Researcher: The target is the papillomavirus E6 protein, or a portion of it, with this sequence: MEDRFPRSLDDYCKVFQIDIFTLRLPCIFCGFFAGFEDLASFYIKRLSVIWRFNRPYVCCIKCVRHSAIVEREKYCQCSVKCSLLDAVVGKELKDIVIRCILCYGLLDYAEKIDACVSDRLVYLVRGHWRTECRNCVEK

The starting design is an 85-residue minibinder: NHKKTKPKLLYLTILNPKMIIFAIRVGGDDIEMTGRFGSEKDKNDFIRELKELASMGPMTFEEQLREFRKLLEKFLPEALEGLAQ

This is the structural model for those sequences.
């Protein structure tokens, strides 16, 4: 049974037979059409397409960052030191999905190890574990 | 031959009606967490069950972690789901 509301850009383009290079989707936050850089970032980060009134939306880079700051402040459910995250979750660190708390980028294993060696906190924000990626850790 | 010890609630501080910070010794680790709850009742229920966990008799490190994760599953299930998207 095909999903009529695809949540990845790959599935969206496949289901609706649209070339990703000509794709025009609005940002849910600002309403402007996402530029190619915004779509590329959205795709690389594996962010999910948002459906409202049967219309698809994405998030531009600037609004993602703004949303991340707001979500951290309003929707943090808990925090724990990175070195204890595997004990809390019951999975190995390599198997725990962590996104950047500022840009939502997926952390690779080296970034997770660095967060743990640096004794950083990992936050559960709206059901997602988050801490700083290597690009955001200084800012 | 698994060594049995008791879990131990090291400290608990109420930050506001819906938030706490606590540290609990389970599985040989001192796990410090903050927690934010949807209501004061949920917070109080979590504190009660956390204290119940700390009052349990001796058990292995693995059993202690399993009991702690059961508590998290009840009050913070997203912590254990590992949402990918």
């Amino acid at each position: 049974m095909e999903d009529r509301f695809p949540r990845s850009l790959d599935d969206y383009c496949k289901v609706f037979q649209i070339d990703i290079f000509t794709l025009r989707l609005p940002c849910i936050f600002c309403g402007f059409f996402a530029g190619f850089e915004d779509l590329a970032s959205f795709y690389i980060k594996r962010l999910s397409v948002i459906w409202r009134f049967n219309r698809p939306y994405v998030c531009c880079i600037k609004c993602v960052r703004h949303s991340a700051i707001v979500e951290r402040e309003k929707y943090c459910q808990c925090s724990v030191k990175c070195s204890l995250l595997d004990a809390v979750v019951g999975k190995e660190l390599k198997d725990i999905v962590i996104r950047c708390i500022l840009c939502y980028g997926l952390l690779d294993y080296a970034e997770k190890i660095d967060a743990c060696v640096s004794d950083r906190l990992v936050y559960l924000v709206r059901g997602h574990w988050r801490t700083e990626c290597r690009n955001c850790v200084e800012k | 031959n698994h060594k049995k010890t008791k879990p131990k609630l090291l400290y608990l501080t109420i930050l506001n009606p819906k938030m706490i910070i606590f540290a609990i010794r389970v599985g040989g680790d001192d796990i410090e967490m903050t927690g934010r709850f949807g209501s004061e009742k949920d917070k109080n229920d979590f504190i009660r069950e956390l204290k119940e966990l700390a009052s349990m008799g001796p058990m292995t490190f693995e059993e202690q972690l399993r009991e702690f994760r059961k508590l998290l599953e009840k009050f913070l299930p997203e912590a254990l789901e590992g949402l990918a998207q």

Where do the two meet?

Modeller: The binder's third strand pairs with a target strand, through backbone hydrogen bonds from binder Thr34 to target Ser79 and from binder Arg36 to target Gln77. Alongside, binder Met33 covers a hydrophobic patch made of target Cys78, Val80 and Val88. The binder's second helix and the loop after it complete the interface, with the loop reaching target Gly127 to Trp129. All structures and changes in binding described here are predictions, not measurements.

Researcher: What does Asp29Lys do, on the binder's third strand?

Modeller: It is predicted to bind better. Aspartate rests against target Leu84, while lysine reaches both Leu84 and Ala87. Its longer hydrocarbon stem probably suits these nonpolar helix residues, though the charge reversal could also matter. This variant becomes the current lead.

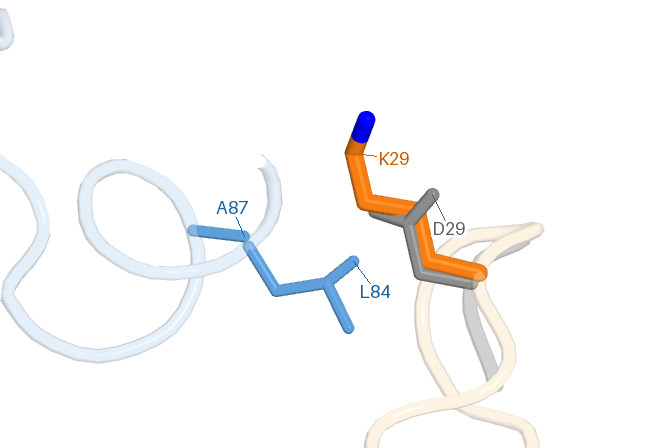
Binder edit Asp29Lys, with the old side chain in gray, the new one in orange, and target Leu84 and Ala87 in blue. These views use one predicted model apiece and draw its polar contacts as dashes; the text counts only contacts that most of the models share.

Researcher: And Arg69Lys, in the binder's second helix?

Modeller: Computed binding goes down sharply. Arginine hydrogen-bonds to the backbone of target Ala87 and lies against Gly90, whereas the lysine variant cannot be placed reliably. Both are positive, so the likely difference is arginine's reach and its flat, hydrogen-bonding guanidinium group. Arg69 stays.

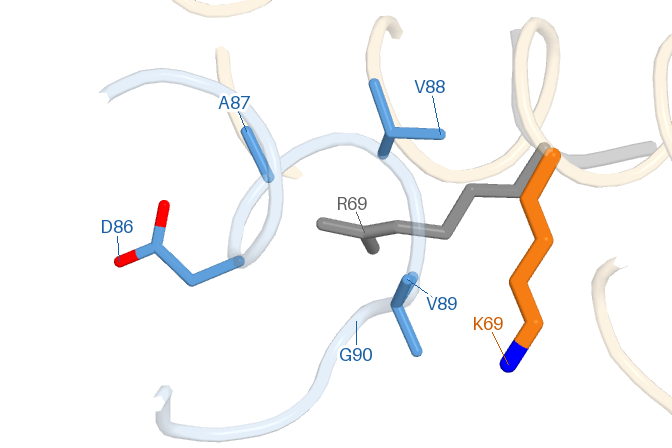
Arg69Lys beside target residues Asp86 through Gly90.

Researcher: How does Glu78Gly fare, in the loop after that helix?

Modeller: It comes out ahead in the prediction. Glutamate leans on target Gly127, while glycine only grazes Leu124, Gly127 and Trp129. New hydrogen bonds appear elsewhere, from binder Arg36 to the backbone of target Glu73, from the binder's Pro77 backbone to target Gln77, and between the backbones of binder Leu83 and target Gly127. In exchange, binder Thr34 loses its side-chain bonds with target Ser79, and binder Ala79 its packing against target Trp129. A small, flexible residue may let the loop settle more comfortably. The edit joins the current lead.

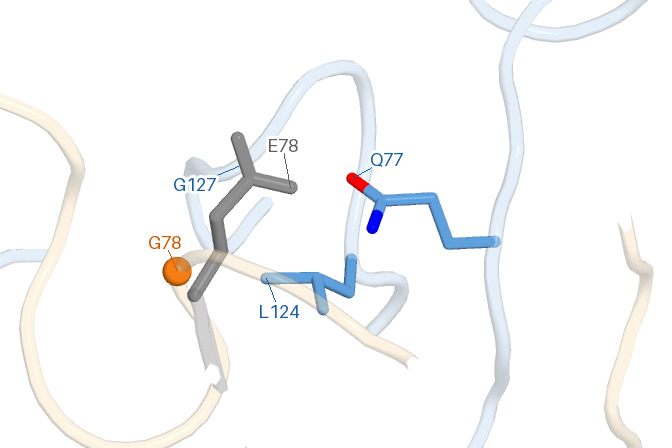
Glu78Gly with target Gln77, Leu124 and Gly127.

Researcher: Further along the loop, what about Gly82Gln?

Modeller: Predicted binding is essentially unchanged. Glycine skims target Gly127 and His128, and glutamine rests on Val97 instead, while binder Leu83 loses its backbone bond to target Gly127. The changes may offset each other, or both may be minor. The current lead keeps Gly82.

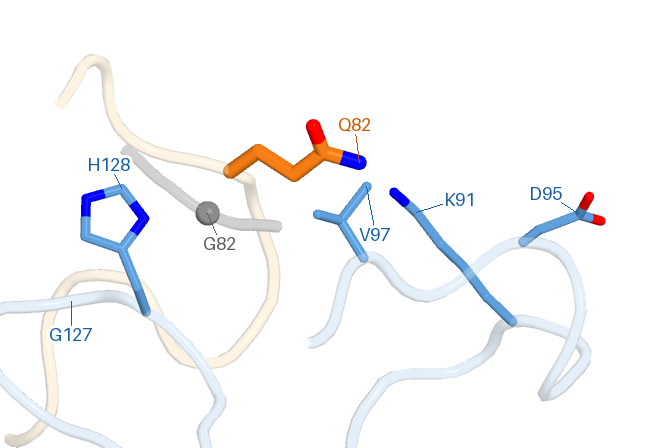
Gly82Gln with target Lys91, Asp95, Val97, Gly127 and His128.

Researcher: Back on the binder's third strand, what happens with Ile31Gln?

Modeller: It is predicted to be severely damaging. Isoleucine sits against target Val88, at the hydrophobic patch. The glutamine variant has no dependable bound arrangement, so there are no new contacts to interpret. Plausibly, a long side chain ending in an amide is costly to bury against this nonpolar surface. The edit is dropped.

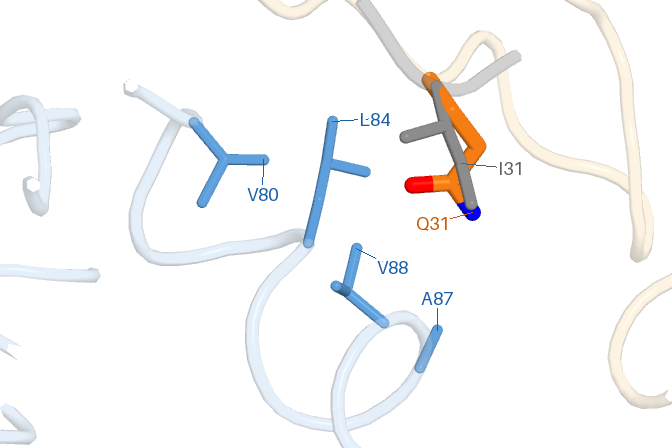
Ile31Gln with target Val80, Leu84, Ala87 and Val88.

Researcher: What about Leu72Phe, in the binder's second helix?

Modeller: That variant is predicted to bind worse. Leucine only brushes target Val88, whereas phenylalanine presses against Cys78, Val88 and Trp129. However, binder Leu76 loses contact with target Gln77, and binder Leu83 loses both its bond and its packing with target Gly127. The ring may crowd the neighbouring loop, so extra contact at one position can cost contact elsewhere. Leu72 is retained.

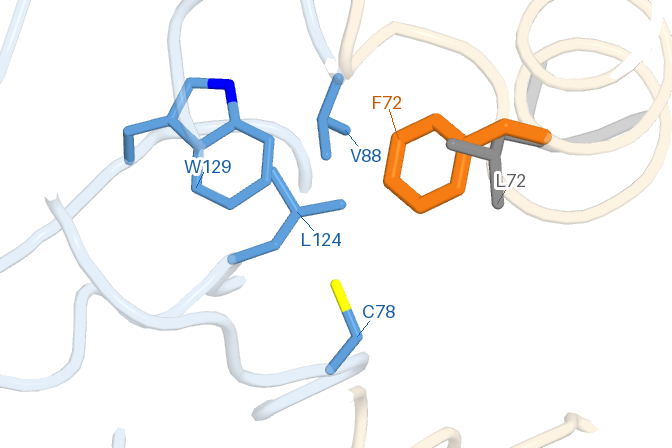
Leu72Phe among target Cys78, Val88, Leu124 and Trp129.

Researcher: And Pro77Ser, in the binder's loop?

Modeller: It comes out level in the prediction. Proline's backbone hydrogen-bonds to target Gln77, while serine makes no lasting contact. The backbone bond of binder Leu83 also goes, but binder Ile31 gains contact with target Leu84, and binder Gln85 with target His128. This looks like an even trade, and the edit is not carried forward.

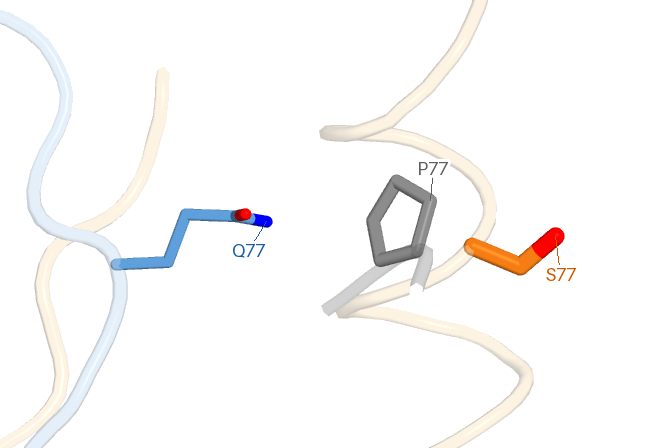
Pro77Ser next to target Gln77.

Researcher: What does Asp30Glu do on the third strand?

Modeller: Computed binding holds steady. Either acidic residue has only glancing contact with target Leu84, so the extra methylene group probably has little to act on. The current lead keeps Asp30.

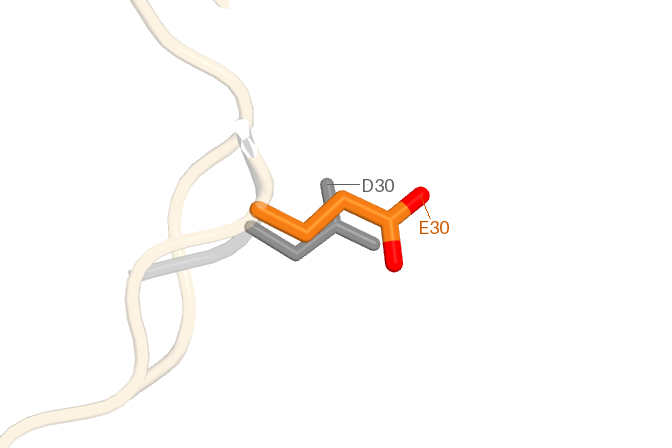
Asp30Glu on the binder, with no target residue near enough to be drawn.

Researcher: How about Leu76Phe+Glu81Gln, both in the binder's loop?

Modeller: Together they are predicted to stabilize the complex. Phenylalanine lies against target Gln77 and Cys78, as leucine does. At position 81, glutamate's salt bridge with target Lys91 gives way to a hydrogen bond from glutamine's backbone to that lysine. Glutamine also nestles against target Ile96, Val97 and Trp129 and bonds to the Val97 backbone. Elsewhere, binder Ile31 gains contact with target Leu84, and binder Leu83 lets go of target Gly127.

A neutral amide is easier to bury than a carboxylate and can donate hydrogen bonds, which may explain the gain, but neither edit can be credited alone. Both enter the current lead.

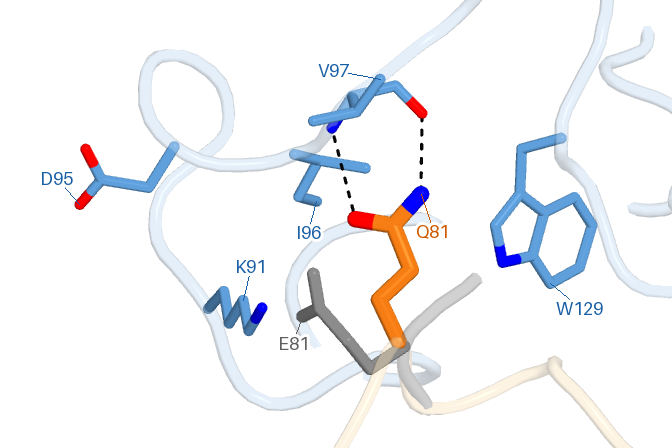
Glu81Gln with target Lys91, Asp95, Ile96, Val97 and Trp129.

Researcher: From there, what does Phe76Ser do?

Modeller: It comes out behind in the prediction. Where the ring covers target Gln77 and Cys78, serine makes only faint contact with them and with Leu124. Binder Gln81 loses its bond to target Lys91 and binder Ile31 its contact with target Leu84, although binder Met33 gains contact with target Val88. This suggests that nonpolar bulk at position 76 helps seat the loop. Phe76 stays.

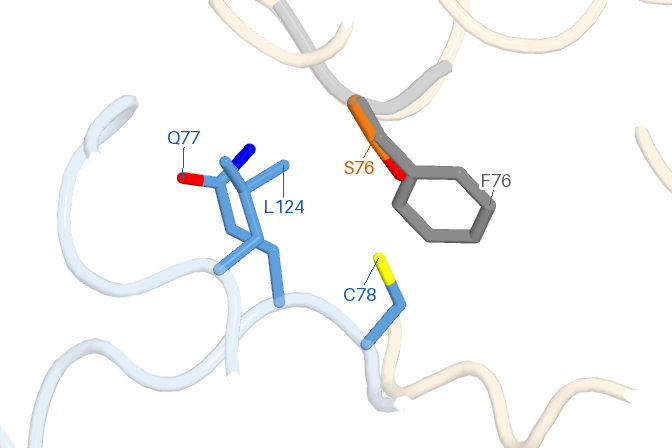
Phe76Ser with target Gln77, Cys78 and Leu124.

Researcher: And Phe76Asn+Gly78Arg, in the same loop?

Modeller: The pair is predicted to destabilize the complex greatly. Asparagine replaces the ring's packing with a hydrogen bond to target Gln77, and arginine leans on target Gly127, which glycine only skims. Binder Thr34 gains a bond to target Ser79, but binder Pro77 loses its bond to target Gln77, and binder Gln81 loses its hold on target Ile96 and the Val97 backbone. Less bulk at 76 and more at 78 could each disturb the loop, and their shares cannot be separated. Neither is kept.

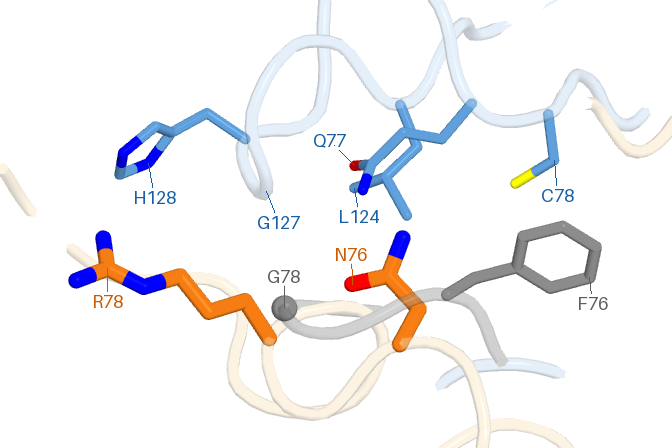
Phe76Asn+Gly78Arg with target Gln77, Cys78, Leu124, Gly127 and His128.

Researcher: What about Phe76Trp?

Modeller: It is predicted to be tolerated, with no clear gain. Tryptophan keeps the packing against target Gln77 and Cys78, extends to Leu124 and hydrogen-bonds to the Gln77 backbone, while binder Pro77 loses its own bond to that residue. Either aromatic side chain seems to fill the site adequately. The current lead keeps phenylalanine.

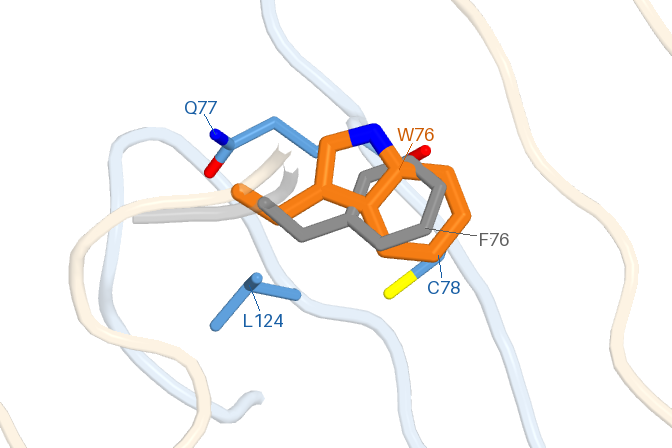
Phe76Trp with target Gln77, Cys78 and Leu124.

Researcher: How does Pro77Ser behave now that the binder has Phe76 and Gln81?

Modeller: Again, predicted binding is about the same. Here serine preserves the backbone hydrogen bond that proline makes to target Gln77. A main-chain bond need not depend on the side chain, and the proline ring appears dispensable in both settings. Pro77 remains in place.

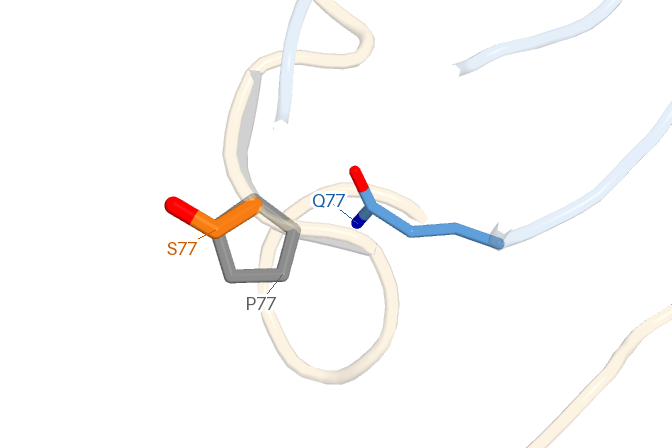
Pro77Ser and target Gln77.

Researcher: And Thr34Asn, on the binder's third strand?

Modeller: It comes out neither ahead nor behind in the prediction. Asparagine keeps threonine's backbone pairing with target Ser79 and adds another hydrogen bond to it. Such a bond may bring little because it replaces bonds to water. The edit is left out.

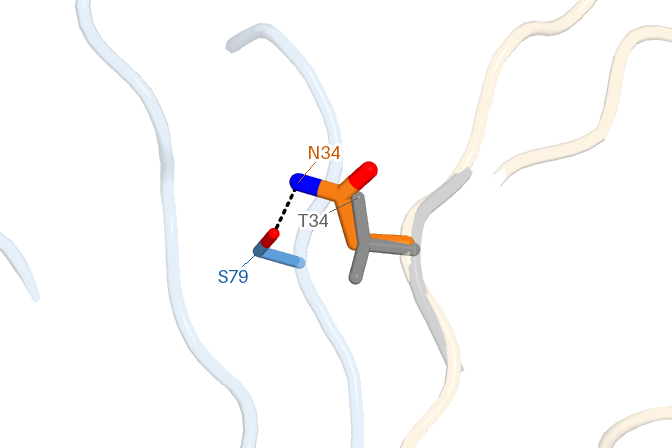
Thr34Asn beside target Ser79.

Researcher: On the same strand, what does Ile31Thr do?

Modeller: Computed binding stays about where it is. In the current lead, isoleucine rests on target Leu84, and threonine does likewise, though binder Lys29 loses contact with target Ala87. Polarity alone therefore seems not to explain the glutamine result. Threonine shares isoleucine's compact, beta-branched shape, which may be what counts, although the two edits are made in different backgrounds. Ile31 is kept.

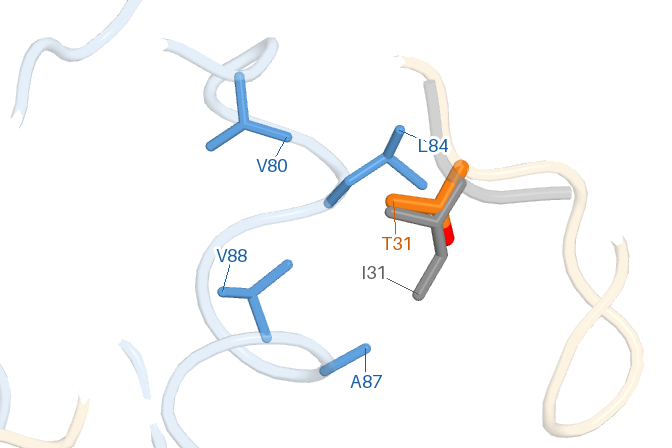
Ile31Thr with target Val80, Leu84, Ala87 and Val88.

Researcher: What about Phe61Pro, in the binder's second helix?

Modeller: It is predicted to be neutral for binding. Neither residue has a persistent contact with the target. Proline often disrupts helices, so this outcome is no assurance about the binder's own stability. The edit is not adopted.

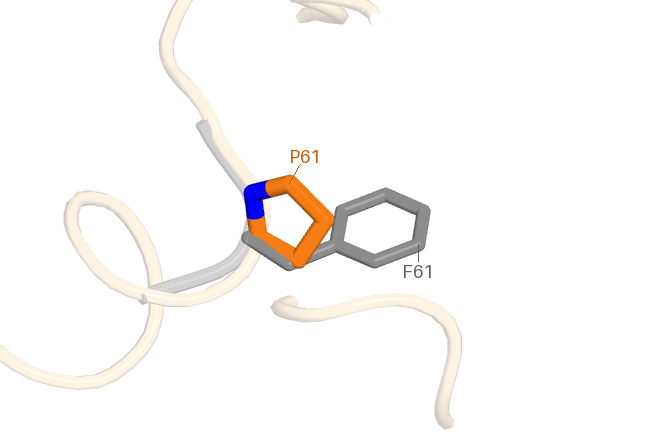
Phe61Pro on the binder, with no target residue close enough to appear.

Researcher: Which design is best overall?

Modeller: The one carrying Asp29Lys+Leu76Phe+Glu78Gly+Glu81Gln. It is predicted to bind far better than the start, and its interface is modelled with confidence.

Its sequence is: NHKKTKPKLLYLTILNPKMIIFAIRVGGKDIEMTGRFGSEKDKNDFIRELKELASMGPMTFEEQLREFRKLLEKFFPGALQGLAQ

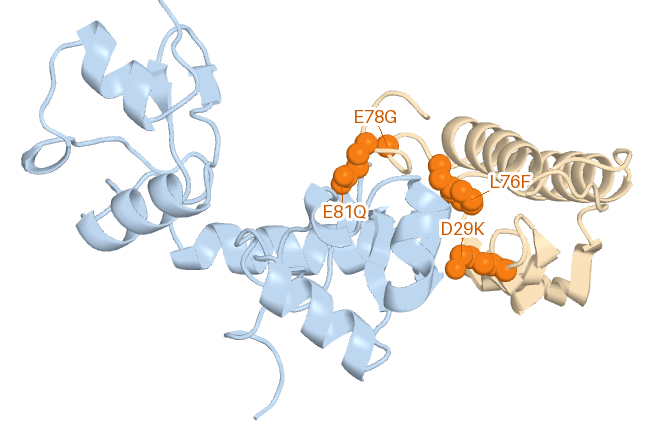
The whole final complex, with the target in pale blue, the binder in pale orange and the side chains that differ from the start as orange spheres.

Researcher: So what does this target want from a binder?

Modeller: The predictions favor a binder strand that pairs with target Gln77 and Ser79 through positions 36 and 34, with Met33 covering target Cys78 and Val80. Binder Met33 and Arg36 are never varied, so their roles rest on contacts alone. Against the target helix bearing Leu84, Ala87 and Val88, the favored binder residues are lysine over aspartate at 29, a beta-branched residue at 31, arginine at 69 and leucine at 72. In the loop, they are an aromatic residue at 76, glycine at 78 and, judged together with Phe76, glutamine at 81 reaching target Ile96, Val97 and Trp129.

The predictions argue against glutamine at 31, lysine at 69, phenylalanine at 72 and a small polar residue at 76, whether serine alone or asparagine paired with arginine at 78. The edits at binder positions 30, 34, 61, 77 and 82 make little computed difference, even where they add a contact or a hydrogen bond.